# Side-chain replacements in an antibody Fv against a DUF4160 protein

The target is a DUF4160 domain-containing protein from Rhodobacterales: MPVLVRLQYCVIAMYSNDHNPPHFHILGFDGREAEMRLANLEVAKGNVDRRAIKEAVAWAEPRLDKLKETWNDLQS

The starting antibody Fv is: VH: QVQLQQSGTELMRPGASVKISCKAFGYTFTKYDMNWMKQRPGQGLDWIGYIDPLFDDTTNNRKFKGKATLTVDRSSSTAYMELSSLTSEDSAVYYCARGGILTYESDYWGQGTLVTVSA VL: DIVLTQSPTYLAVSLGQRATISCRASESLLLMGLNLLHWYQQKPGQPPKLLIYRASSLQSGIPARFSGSGSRTDFTLTINPVETDDVATYYCQQGRKVPLTFGSGTKLEIK

Folding the sequences together gives this model.
């Protein structure tokens, strides 16, 4: 439901009424999770495989404006 | 109630292009992928590709690369598929179907659009 | 590409009996603990209709006489008891990898 995309190494999700600062979740296929801040695309919490981090950054970077917009929509 | 309504039957000549529409009702258009399938008469189903309406991201079956172009109009909750350089091999029923993003099941389907390309 | 092999191609079953349709995948369909194998019913002149998703979950509005089982590469759709409304072609579809692929179908008839 809150899934934005399924990638090769992870799933990207964003939740309504989530805590600040703006972030999305990286869900590893091995069950590990991390939170990545929209402001700087750095991991703020948790841990996932490095390939999942690299893939998530590559996917998110060109889509940052849409992701920030999506965050604002989900919190309103 | 979720519904997908496709545009009507198309009678086409070889070499032409056709654009099929799929209008979505009853759900938030940007929360699901829109898939497209091809089915020739009496045959099975071929997956053409899907488009993510939130990010305008498409993924195509390489079998249809250069043949099918997928787009969306978010303001009208409508997905489109354009088929180019039509041949008789493109004569089929084409379906749109709403797809889950994680597990890729197609839970609601349009009624289908028949495309006939005359020899 | 993941190949899905359905058997049998043609199935004739008496009213009130059990129909069993097999789908075998060329590689595992498991992802995050979920088996990404889905079943559809298609009647002539109609679009496919989702019956079972993720191997065993019944779609809303589908009668409980439809059920799915299996894991990884071997999956089964069961119709019990078979009714006249079940005359159709049945397809499995995998969601594990792009390109998404379908089985070649199983045509169910009442004998």
């Amino acid at each position: 439901m809150p899934v934005l995309v399924r990638l090769q190494y992870c799933v990207i999700a964003m939740y309504s009424n989530d805590h600040n600062p703006p972030h999305f979740h990286i869900l590893g296929f091995d069950g590990r999770e991390a939170e990545m801040r929209l402001a700087n695309l750095e991991v703020a919490k948790g841990n996932v495989d490095r390939r999942a981090i690299k893939e998530a950054v590559a996917w998110a970077e060109p889509r940052l404006d849409k992701l920030k917009e999506t965050w604002n929509d989900l919190q309103s | 109630q979720v519904q997908l309504q496709q545009s009507g039957t198309e009678l086409m000549r070889p070499g032409a292009s056709v654009k099929i529409s799929c209008k979505a009702f009853g759900y938030t258009f940007t929360k699901y992928d829109m898939n497209w399938m091809k089915q020739r008469p009496g045959q099975g189903l071929d997956w053409i590709g899907y488009i993510d309406p939130l990010f305008d991201d498409t993924t195509n079956n390489r079998k249809f690369k250069g043949k099918a172009t997928l787009t969306v109009d978010r303001s009208s909750s409508t997905a489109y598929m354009e088929l180019s350089s039509l041949t008789s091999e493109d004569s089929a029923v084409y379906y749109c179907a709403r797809g889950g993003i994680l597990t890729y099941e197609s839970d609601y389907w349009g009624q289908g659009t028949l495309v006939t390309v005359s020899a | 590409d993941i190949v899905l092999t359905q058997s049998p191609t043609y199935l004739a079953v008496s009213l009130g009996q059990r129909a069993t349709i097999s789908c075998r995948a060329s590689e595992s369909l498991l992802l995050m603990g979920l088996n990404l194998l889905h079943w559809y019913q298609q009647k002539p002149g109609q679009p496919p209709k989702l019956l079972i998703y993720r191997a065993s979950s019944l779609q809303s509005g589908i009668p409980a006489r439809f059920s799915g089982s299996g894991s990884r590469t071997d999956f089964t759709l069961t119709i019990n008891p078979v009714e006249t409304d079940d005359v159709a072609t049945y397809y499995c579809q995998q969601g594990r990898k792009v390109p998404l692929t379908f089985g070649s179908g199983t045509k169910l008839e009442i004998k």

The site has two parts. In one, heavy-chain Phe55 of CDR-H2 lies against target Leu4 and the helical residues Trp59, Arg63, Lys66 and Leu67, while heavy-chain Asp57 forms a salt bridge with target Arg63. In the other, CDR-H3 and the light chain gather around target Val3, Val5, Arg6 and Phe29, with three antibody residues hydrogen-bonding to that arginine through their backbones.

All structures are computed, and the effect of each replacement is inferred from these predictions rather than measured. Numbering is sequential along each chain, and each design is built on the best so far, called the template.

## Heavy-chain Phe55Val with light-chain Met32Phe/Arg96Tyr

Heavy-chain Phe55 touches five target residues, light-chain Met32 rests on target Phe29, and the backbone of light-chain Arg96 bonds to target Arg6. Replacing all three brings a large predicted loss, with no reliable placement of the antibody. Valine probably cannot fill the space of the phenyl ring, though the other replacements may contribute.

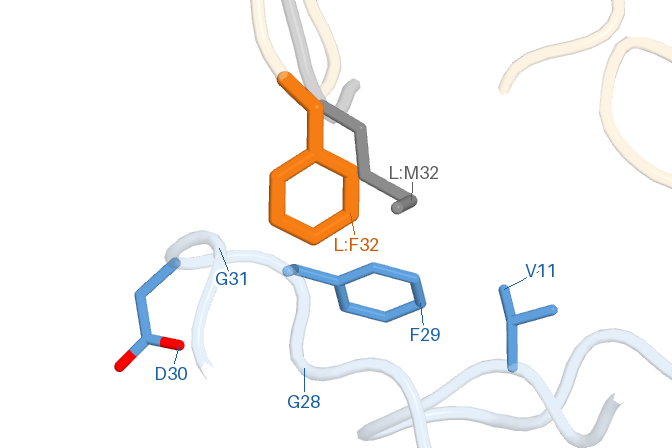
Light-chain Met32Phe is overlaid on the earlier pose, with the old side chain gray, the new one orange and target residues, including Val11 and Phe29, blue. These views use one predicted model apiece and draw its polar contacts as dashes; some don't hold up in repeat predictions, and the text doesn't count them.

## Light-chain Leu36Val

Light-chain Leu36 only grazes target Arg6. With valine here, predicted binding is reduced. The shorter side chain makes no consistent target contact, suggesting that leucine's reach helps enclose the arginine or supports the neighboring loops.

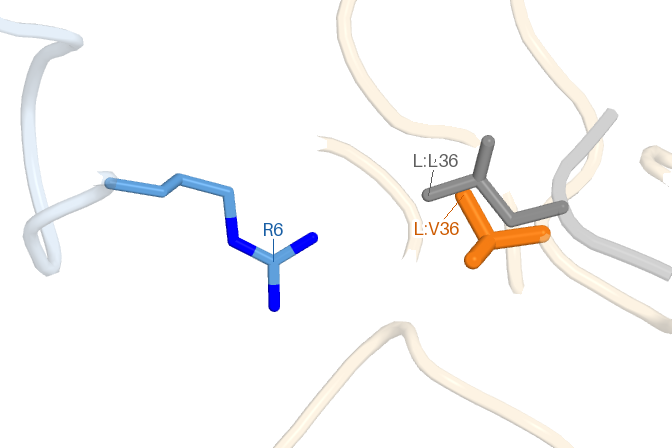
Light-chain Leu36Val is shown beside target Arg6.

## Heavy-chain Leu102Arg with light-chain Leu36Thr/Gly95Arg

Heavy-chain Leu102 and light-chain Gly95 both offer backbone hydrogen bonds to target Arg6, with light-chain Leu36 at its edge. The design ranks far worse and has no dependable pose. Two new positive charges near a target arginine could be repulsive, but that cannot be separated from the changes in shape.

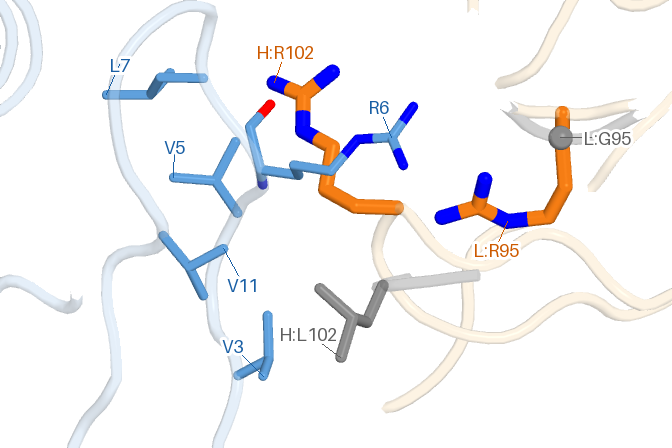
Heavy-chain Leu102Arg and light-chain Gly95Arg are overlaid on the earlier pose near target Val3, Val5, Arg6 and Val11.

## Heavy-chain Asp52Asn/Leu54Asn with light-chain Leu34Met

Heavy-chain Asp52 brushes target Leu4, and heavy-chain Leu54 skims target Leu4, Lys66 and Thr70. Light-chain Leu34 has no regular partner on the target. The modelled interface improves, and this design becomes the template.

Heavy-chain Asn54 now hydrogen-bonds to target Lys66, and heavy-chain Arg74 no longer sits close to that like charge, although light-chain Arg96 comes near target Arg6. Heavy-chain Asn52 stays marginal and light-chain Met34 unengaged. The new bond is a plausible cause, but the credit belongs to the three replacements together.

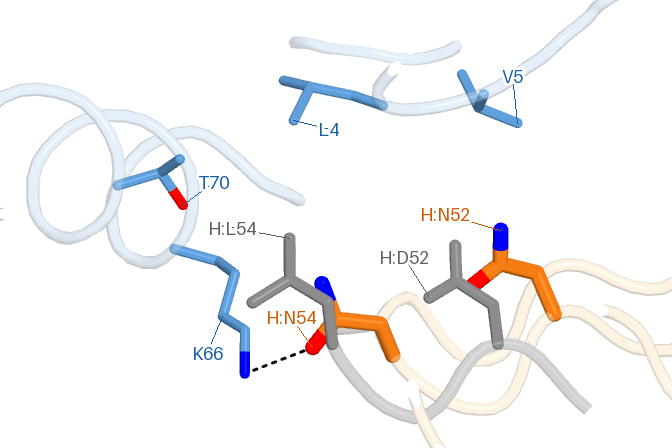
Heavy-chain Asp52Asn/Leu54Asn appears with target Leu4, Val5, Lys66 and Thr70.

## Light-chain Gly95Ser

Light-chain Gly95, in CDR-L3, meets target Arg6 through its backbone. Serine alone is predicted to diminish binding greatly, and no convincing complex emerges. Glycine needs little room and permits unusual backbone angles, and either property could matter in this loop.

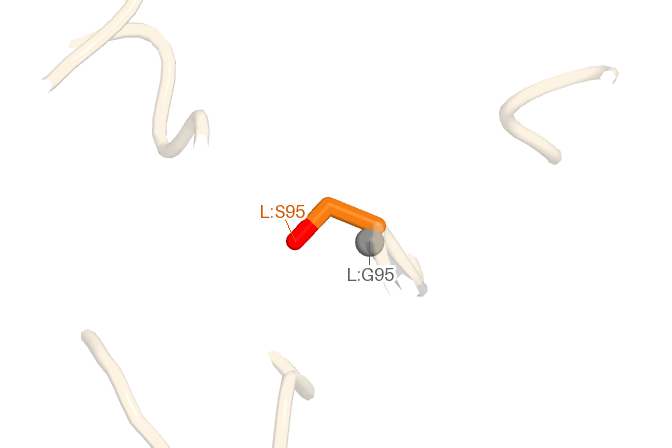
Light-chain Gly95Ser is overlaid on the earlier pose, with no target residue near enough to draw.

## Heavy-chain Ile101Tyr with light-chain Leu31Tyr/Gly95Ala

In the template, heavy-chain Ile101 leans on target Val5, light-chain Leu31 covers target Phe29, and light-chain Gly95 bonds to target Arg6. Predicted binding is sharply reduced, leaving the pose uncertain. Given the serine result, losing glycine might suffice, so this says little about either tyrosine.

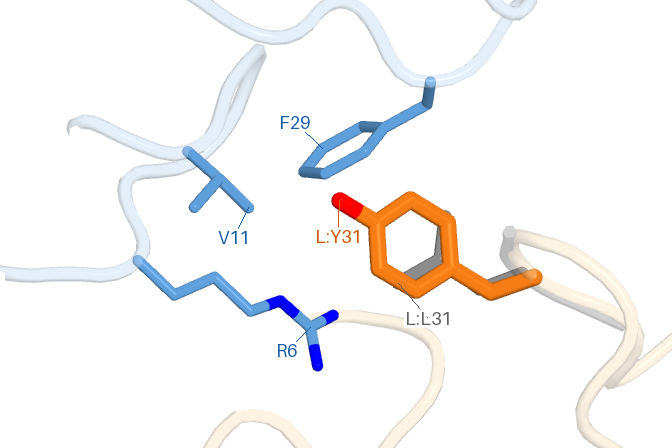
Light-chain Leu31Tyr is overlaid on the earlier pose beside target Arg6, Val11 and Phe29.

## Heavy-chain Phe55Trp/Ile101Tyr/Tyr104Asp

Heavy-chain Phe55 occupies the helical patch, and heavy-chain Ile101 touches target Val5. Heavy-chain Tyr104 lies along target Arg6 and hydrogen-bonds to its backbone. The modelled interface deteriorates badly, and the new contacts cannot be trusted. The larger rings may crowd their sites, or the short aspartate may forfeit the tyrosine's packing.

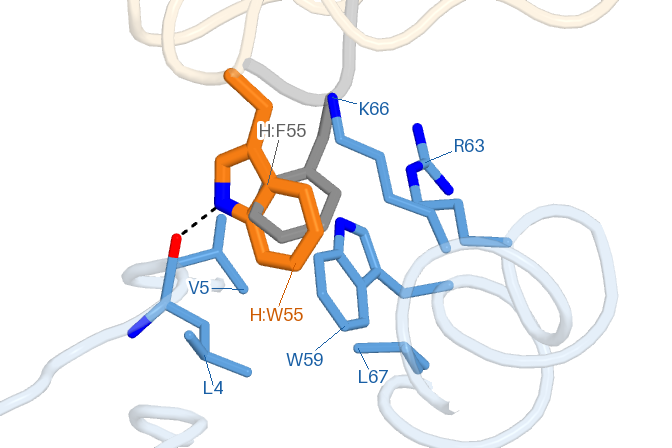
Heavy-chain Phe55Trp is drawn among target Leu4, Trp59, Arg63, Lys66 and Leu67.

## Heavy-chain Ile101Phe/Leu102Ile/Tyr104Val

These CDR-H3 residues follow the target strand, the first against Val5 and the other two bonded to Arg6. The result is a large predicted loss, without a well-defined complex. All three new residues are hydrophobic, so shape or hydrogen bonding probably matters here beyond simple greasiness.

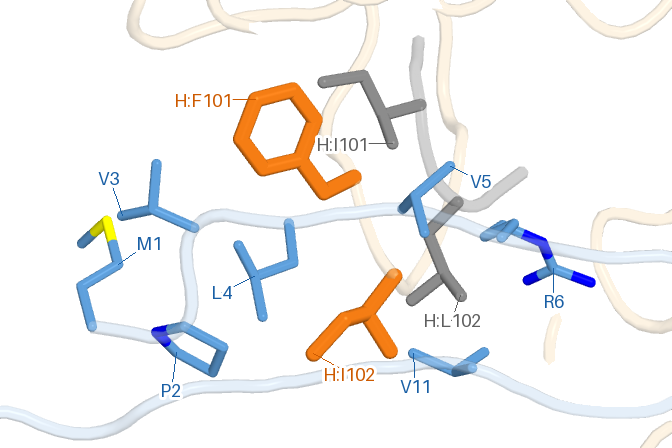
Heavy-chain Ile101Phe/Leu102Ile is shown with target Met1 through Arg6 and Val11.

## Heavy-chain Tyr104Arg

Heavy-chain Tyr104, which contacts target Arg6 and bonds to its backbone, is now replaced alone. Arginine is predicted to boost binding and is carried forward.

It keeps both interactions despite bringing two positive charges together. Elsewhere, heavy-chain Asn52 gains a hydrogen bond to the backbone of target Leu4, and heavy-chain Arg74 is again near target Lys66. Flat guanidinium groups can stack, which may make the pairing tolerable, while the gain may reflect a small shift in how the heavy chain sits.

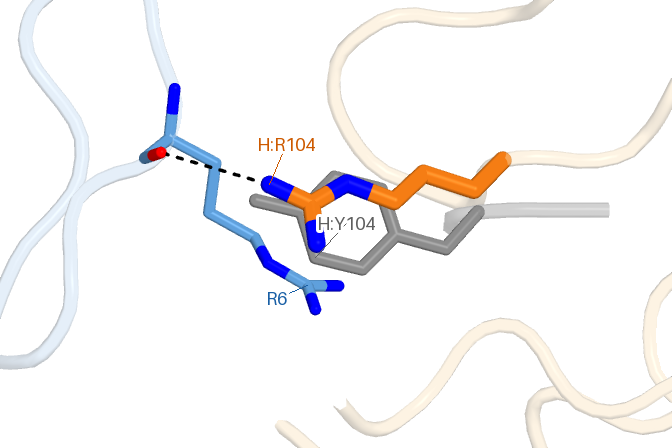
Heavy-chain Tyr104Arg is shown against target Arg6.

## Light-chain Arg96His

Light-chain Arg96 uses its backbone to bond to target Arg6. Predicted binding is essentially unchanged with histidine, so the template stays. That bond survives, which probably explains the tolerance. Heavy-chain Arg104 loses its bond to the backbone of target Arg6, and light-chain Leu31 its packing against that residue, at no evident net cost.

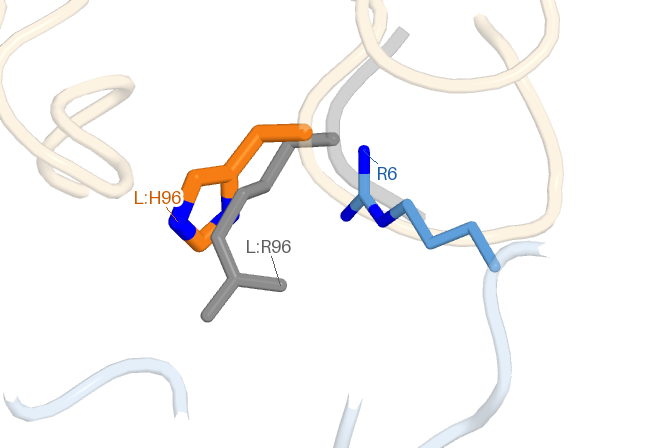
Light-chain Arg96His appears next to target Arg6.

## Light-chain Leu31Met/Leu36Val/Gly95Asn

All three original residues border target Arg6, and light-chain Leu31 also reaches target Phe29. This combination ranks worse. In the light chain, Met31 keeps both contacts, Asn95 keeps the backbone bond, and Val36 loses touch with the target.

New contacts appear, from light-chain Met32 to target Leu27 and Phe29 and from the backbone of heavy-chain Asn54 to target Lys66, but do not compensate. The valine, already unfavorable alone, and the missing glycine are the likelier causes.

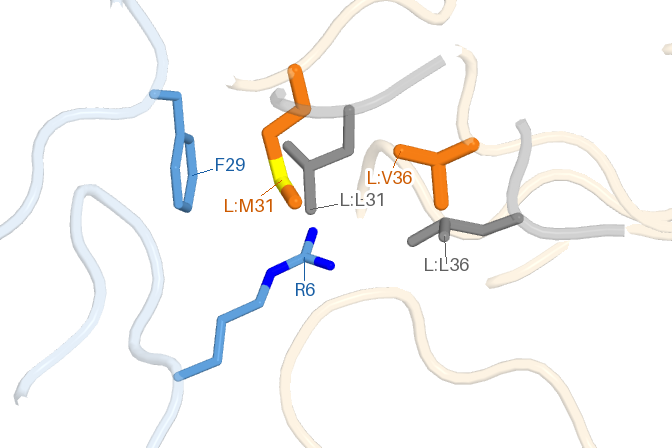
Light-chain Leu31Met/Leu36Val is drawn with target Arg6 and Phe29.

## Light-chain Asn35Asp

Light-chain Asn35 belongs to CDR-L1 but has no lasting contact with the target. The design ranks about level with the template and is not adopted. Aspartate finds no target partner either, so its charge presumably has little to act on.

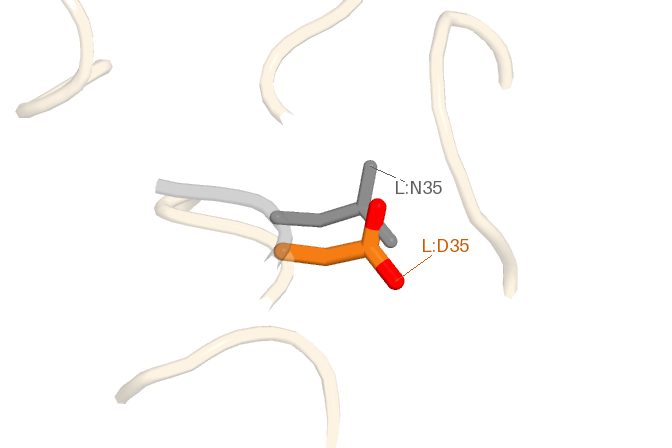
Light-chain Asn35Asp is shown with no target residue in drawing range.

## Heavy-chain Arg104Ser with light-chain Leu31Asn/Gly95Pro

Heavy-chain Arg104 and light-chain Leu31 flank target Arg6, while light-chain Gly95 bonds to it. Predicted binding falls steeply.

Heavy-chain Ser104 disengages, and the backbone bonds from light-chain positions 95 and 96 both vanish, possibly because proline reshapes the loop. Light-chain Asn31 gains a hydrogen bond to target Arg6 and still touches target Phe29, but this seems a poor exchange for so much of the arginine's enclosure.

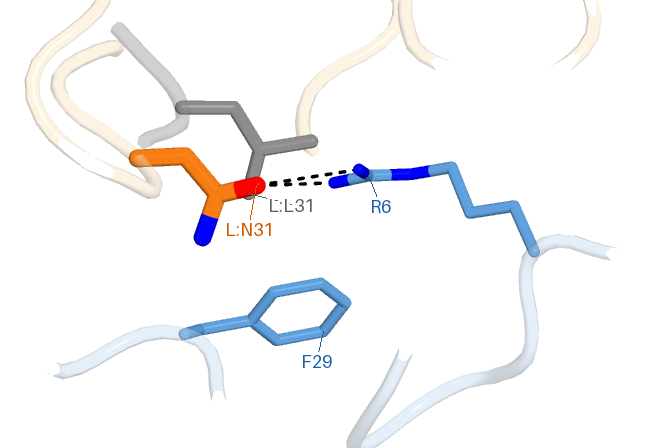
Light-chain Leu31Asn appears beside target Arg6 and Phe29.

## Heavy-chain Asn54Trp

In the current template, heavy-chain Asn54 makes only glancing contact with target Lys66 and Thr70. Tryptophan gives a predicted gain and enters the template.

It lies against target Lys66 and Glu69, hydrogen-bonds to target Thr70, and bonds through its own backbone to the lysine. Heavy-chain Asp56 also gains a salt bridge to that lysine, while heavy-chain Asn52 loses its bond to target Leu4. The indole likely suits this helix because it combines a broad nonpolar face with a hydrogen-bond donor.

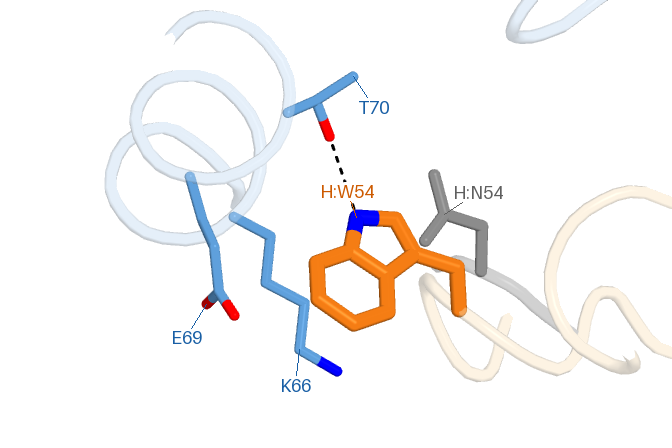
Heavy-chain Asn54Trp is shown with target Lys66, Glu69 and Thr70.

## Heavy-chain Lys31Ala/Trp54Asn with light-chain Asn35Asp

Of these residues, only heavy-chain Trp54 consistently engages the target, at Lys66, Glu69 and Thr70. The modelled interface deteriorates.

Heavy-chain Asn54 hydrogen-bonds to target Lys66, and contacts with target Leu4 are gained, but the indole packing and the heavy-chain Asp56 salt bridge disappear. Both other positions having been tested singly, only heavy-chain Lys31Ala is an unknown, and losing tryptophan is the probable cause.

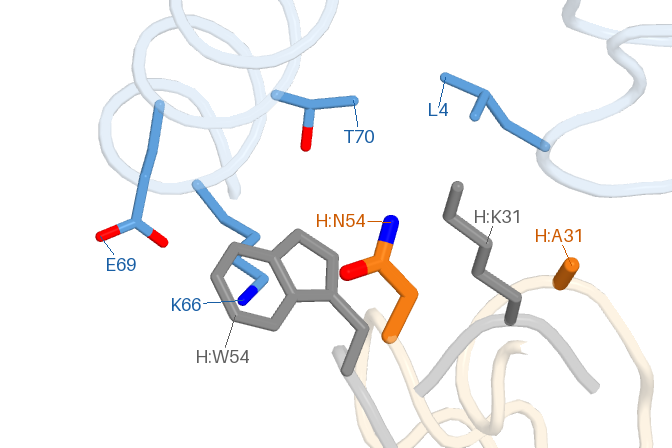
Heavy-chain Lys31Ala/Trp54Asn is drawn with target Leu4, Lys66, Glu69 and Thr70.

## Light-chain Arg96His on the heavy-chain Trp54 template

The backbone of light-chain Arg96 still bonds to target Arg6 in this template. Histidine produces neither a clear predicted gain nor a loss, and arginine stays. The bond persists, and heavy-chain Leu102 adds packing against target Arg6. Again the backbone seems to be what counts at this position.

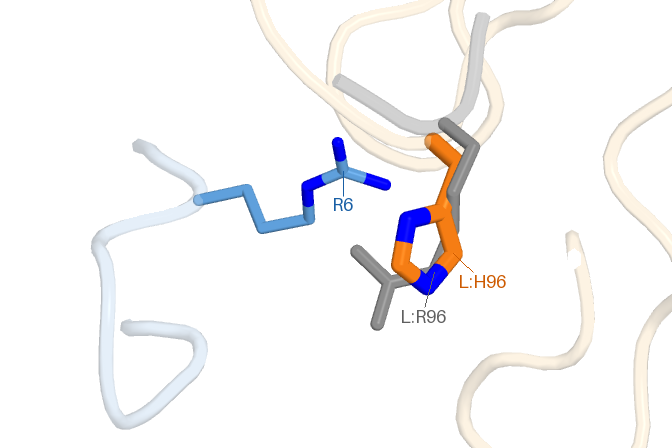
Light-chain Arg96His is shown with target Arg6.

## Heavy-chain Phe55Tyr/Ile101Val/Arg104Lys

Heavy-chain Phe55 sits in the helical patch, heavy-chain Ile101 spans target Val3 and Val5, and heavy-chain Arg104 lies along target Arg6. Predicted binding is reduced, and the template is retained.

Heavy-chain Tyr55 keeps the ring's contacts and adds hydrogen bonds to target Thr70 and, through its backbone, Arg63. Heavy-chain Lys104 still touches target Arg6, but heavy-chain Val101 no longer packs against target Val3, nor heavy-chain Leu102 against target Val11. Looser CDR-H3 packing may outweigh the added bonds, although no replacement is isolated.

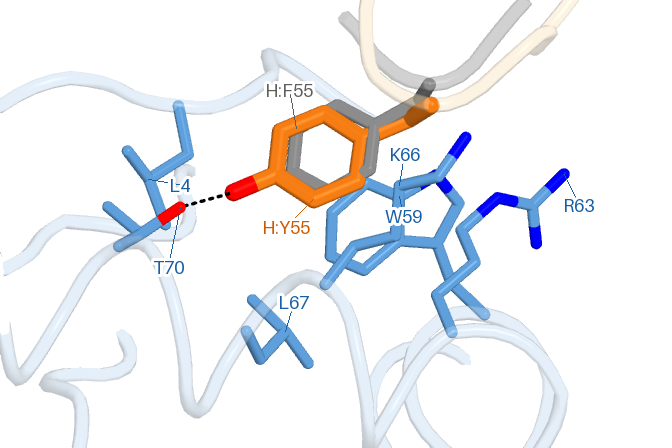
Heavy-chain Phe55Tyr appears among target Leu4, Trp59, Arg63, Lys66, Leu67 and Thr70.

## The resulting Fv and what the predictions favor

The best design carries heavy-chain Asp52Asn/Leu54Trp/Tyr104Arg and light-chain Leu34Met. It ranks far better than the start, and its interface is predicted with confidence.

Its sequence is: VH: QVQLQQSGTELMRPGASVKISCKAFGYTFTKYDMNWMKQRPGQGLDWIGYINPWFDDTTNNRKFKGKATLTVDRSSSTAYMELSSLTSEDSAVYYCARGGILTRESDYWGQGTLVTVSA VL: DIVLTQSPTYLAVSLGQRATISCRASESLLLMGMNLLHWYQQKPGQPPKLLIYRASSLQSGIPARFSGSGSRTDFTLTINPVETDDVATYYCQQGRKVPLTFGSGTKLEIK

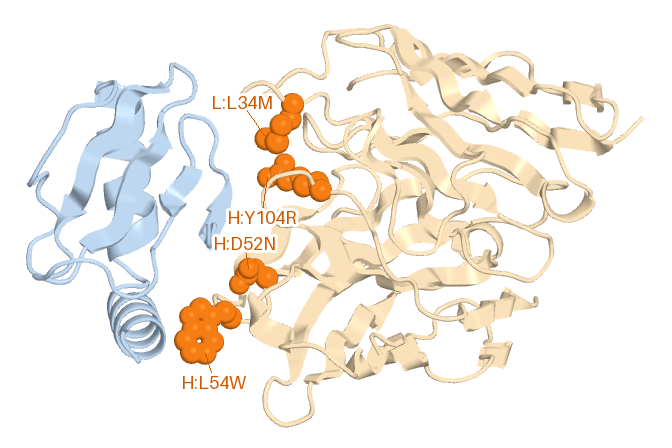
The whole final complex shows the target in pale blue and the antibody in pale orange, with side chains that differ from the start as orange spheres.

On the target's helical patch, the predictions favor aromatic rings backed by acidic residues. Tryptophan outranks asparagine at heavy-chain position 54, Phe55 beside it packs broadly, and heavy-chain Asp56 and Asp57 pair with target Lys66 and Arg63. Target Val3, Val5 and Val11 are met by the aliphatic heavy-chain Ile101 and Leu102, and target Phe29 by light-chain Leu31 and Met32. These four and heavy-chain Phe55 are replaced only in combinations, so the case for keeping each is less direct.

Around target Arg6, the predictions favor backbone hydrogen bonds from heavy-chain Leu102 and light-chain positions 95 and 96, with arginine over tyrosine at heavy-chain position 104 despite the like charge. In the light chain, position 95 does best as glycine and position 36 as leucine, whereas 96 accepts histidine and 35 accepts aspartate. They argue against giving that glycine a side chain, shortening that leucine, or changing several CDR-H3 contacts at once, even with chemically similar residues.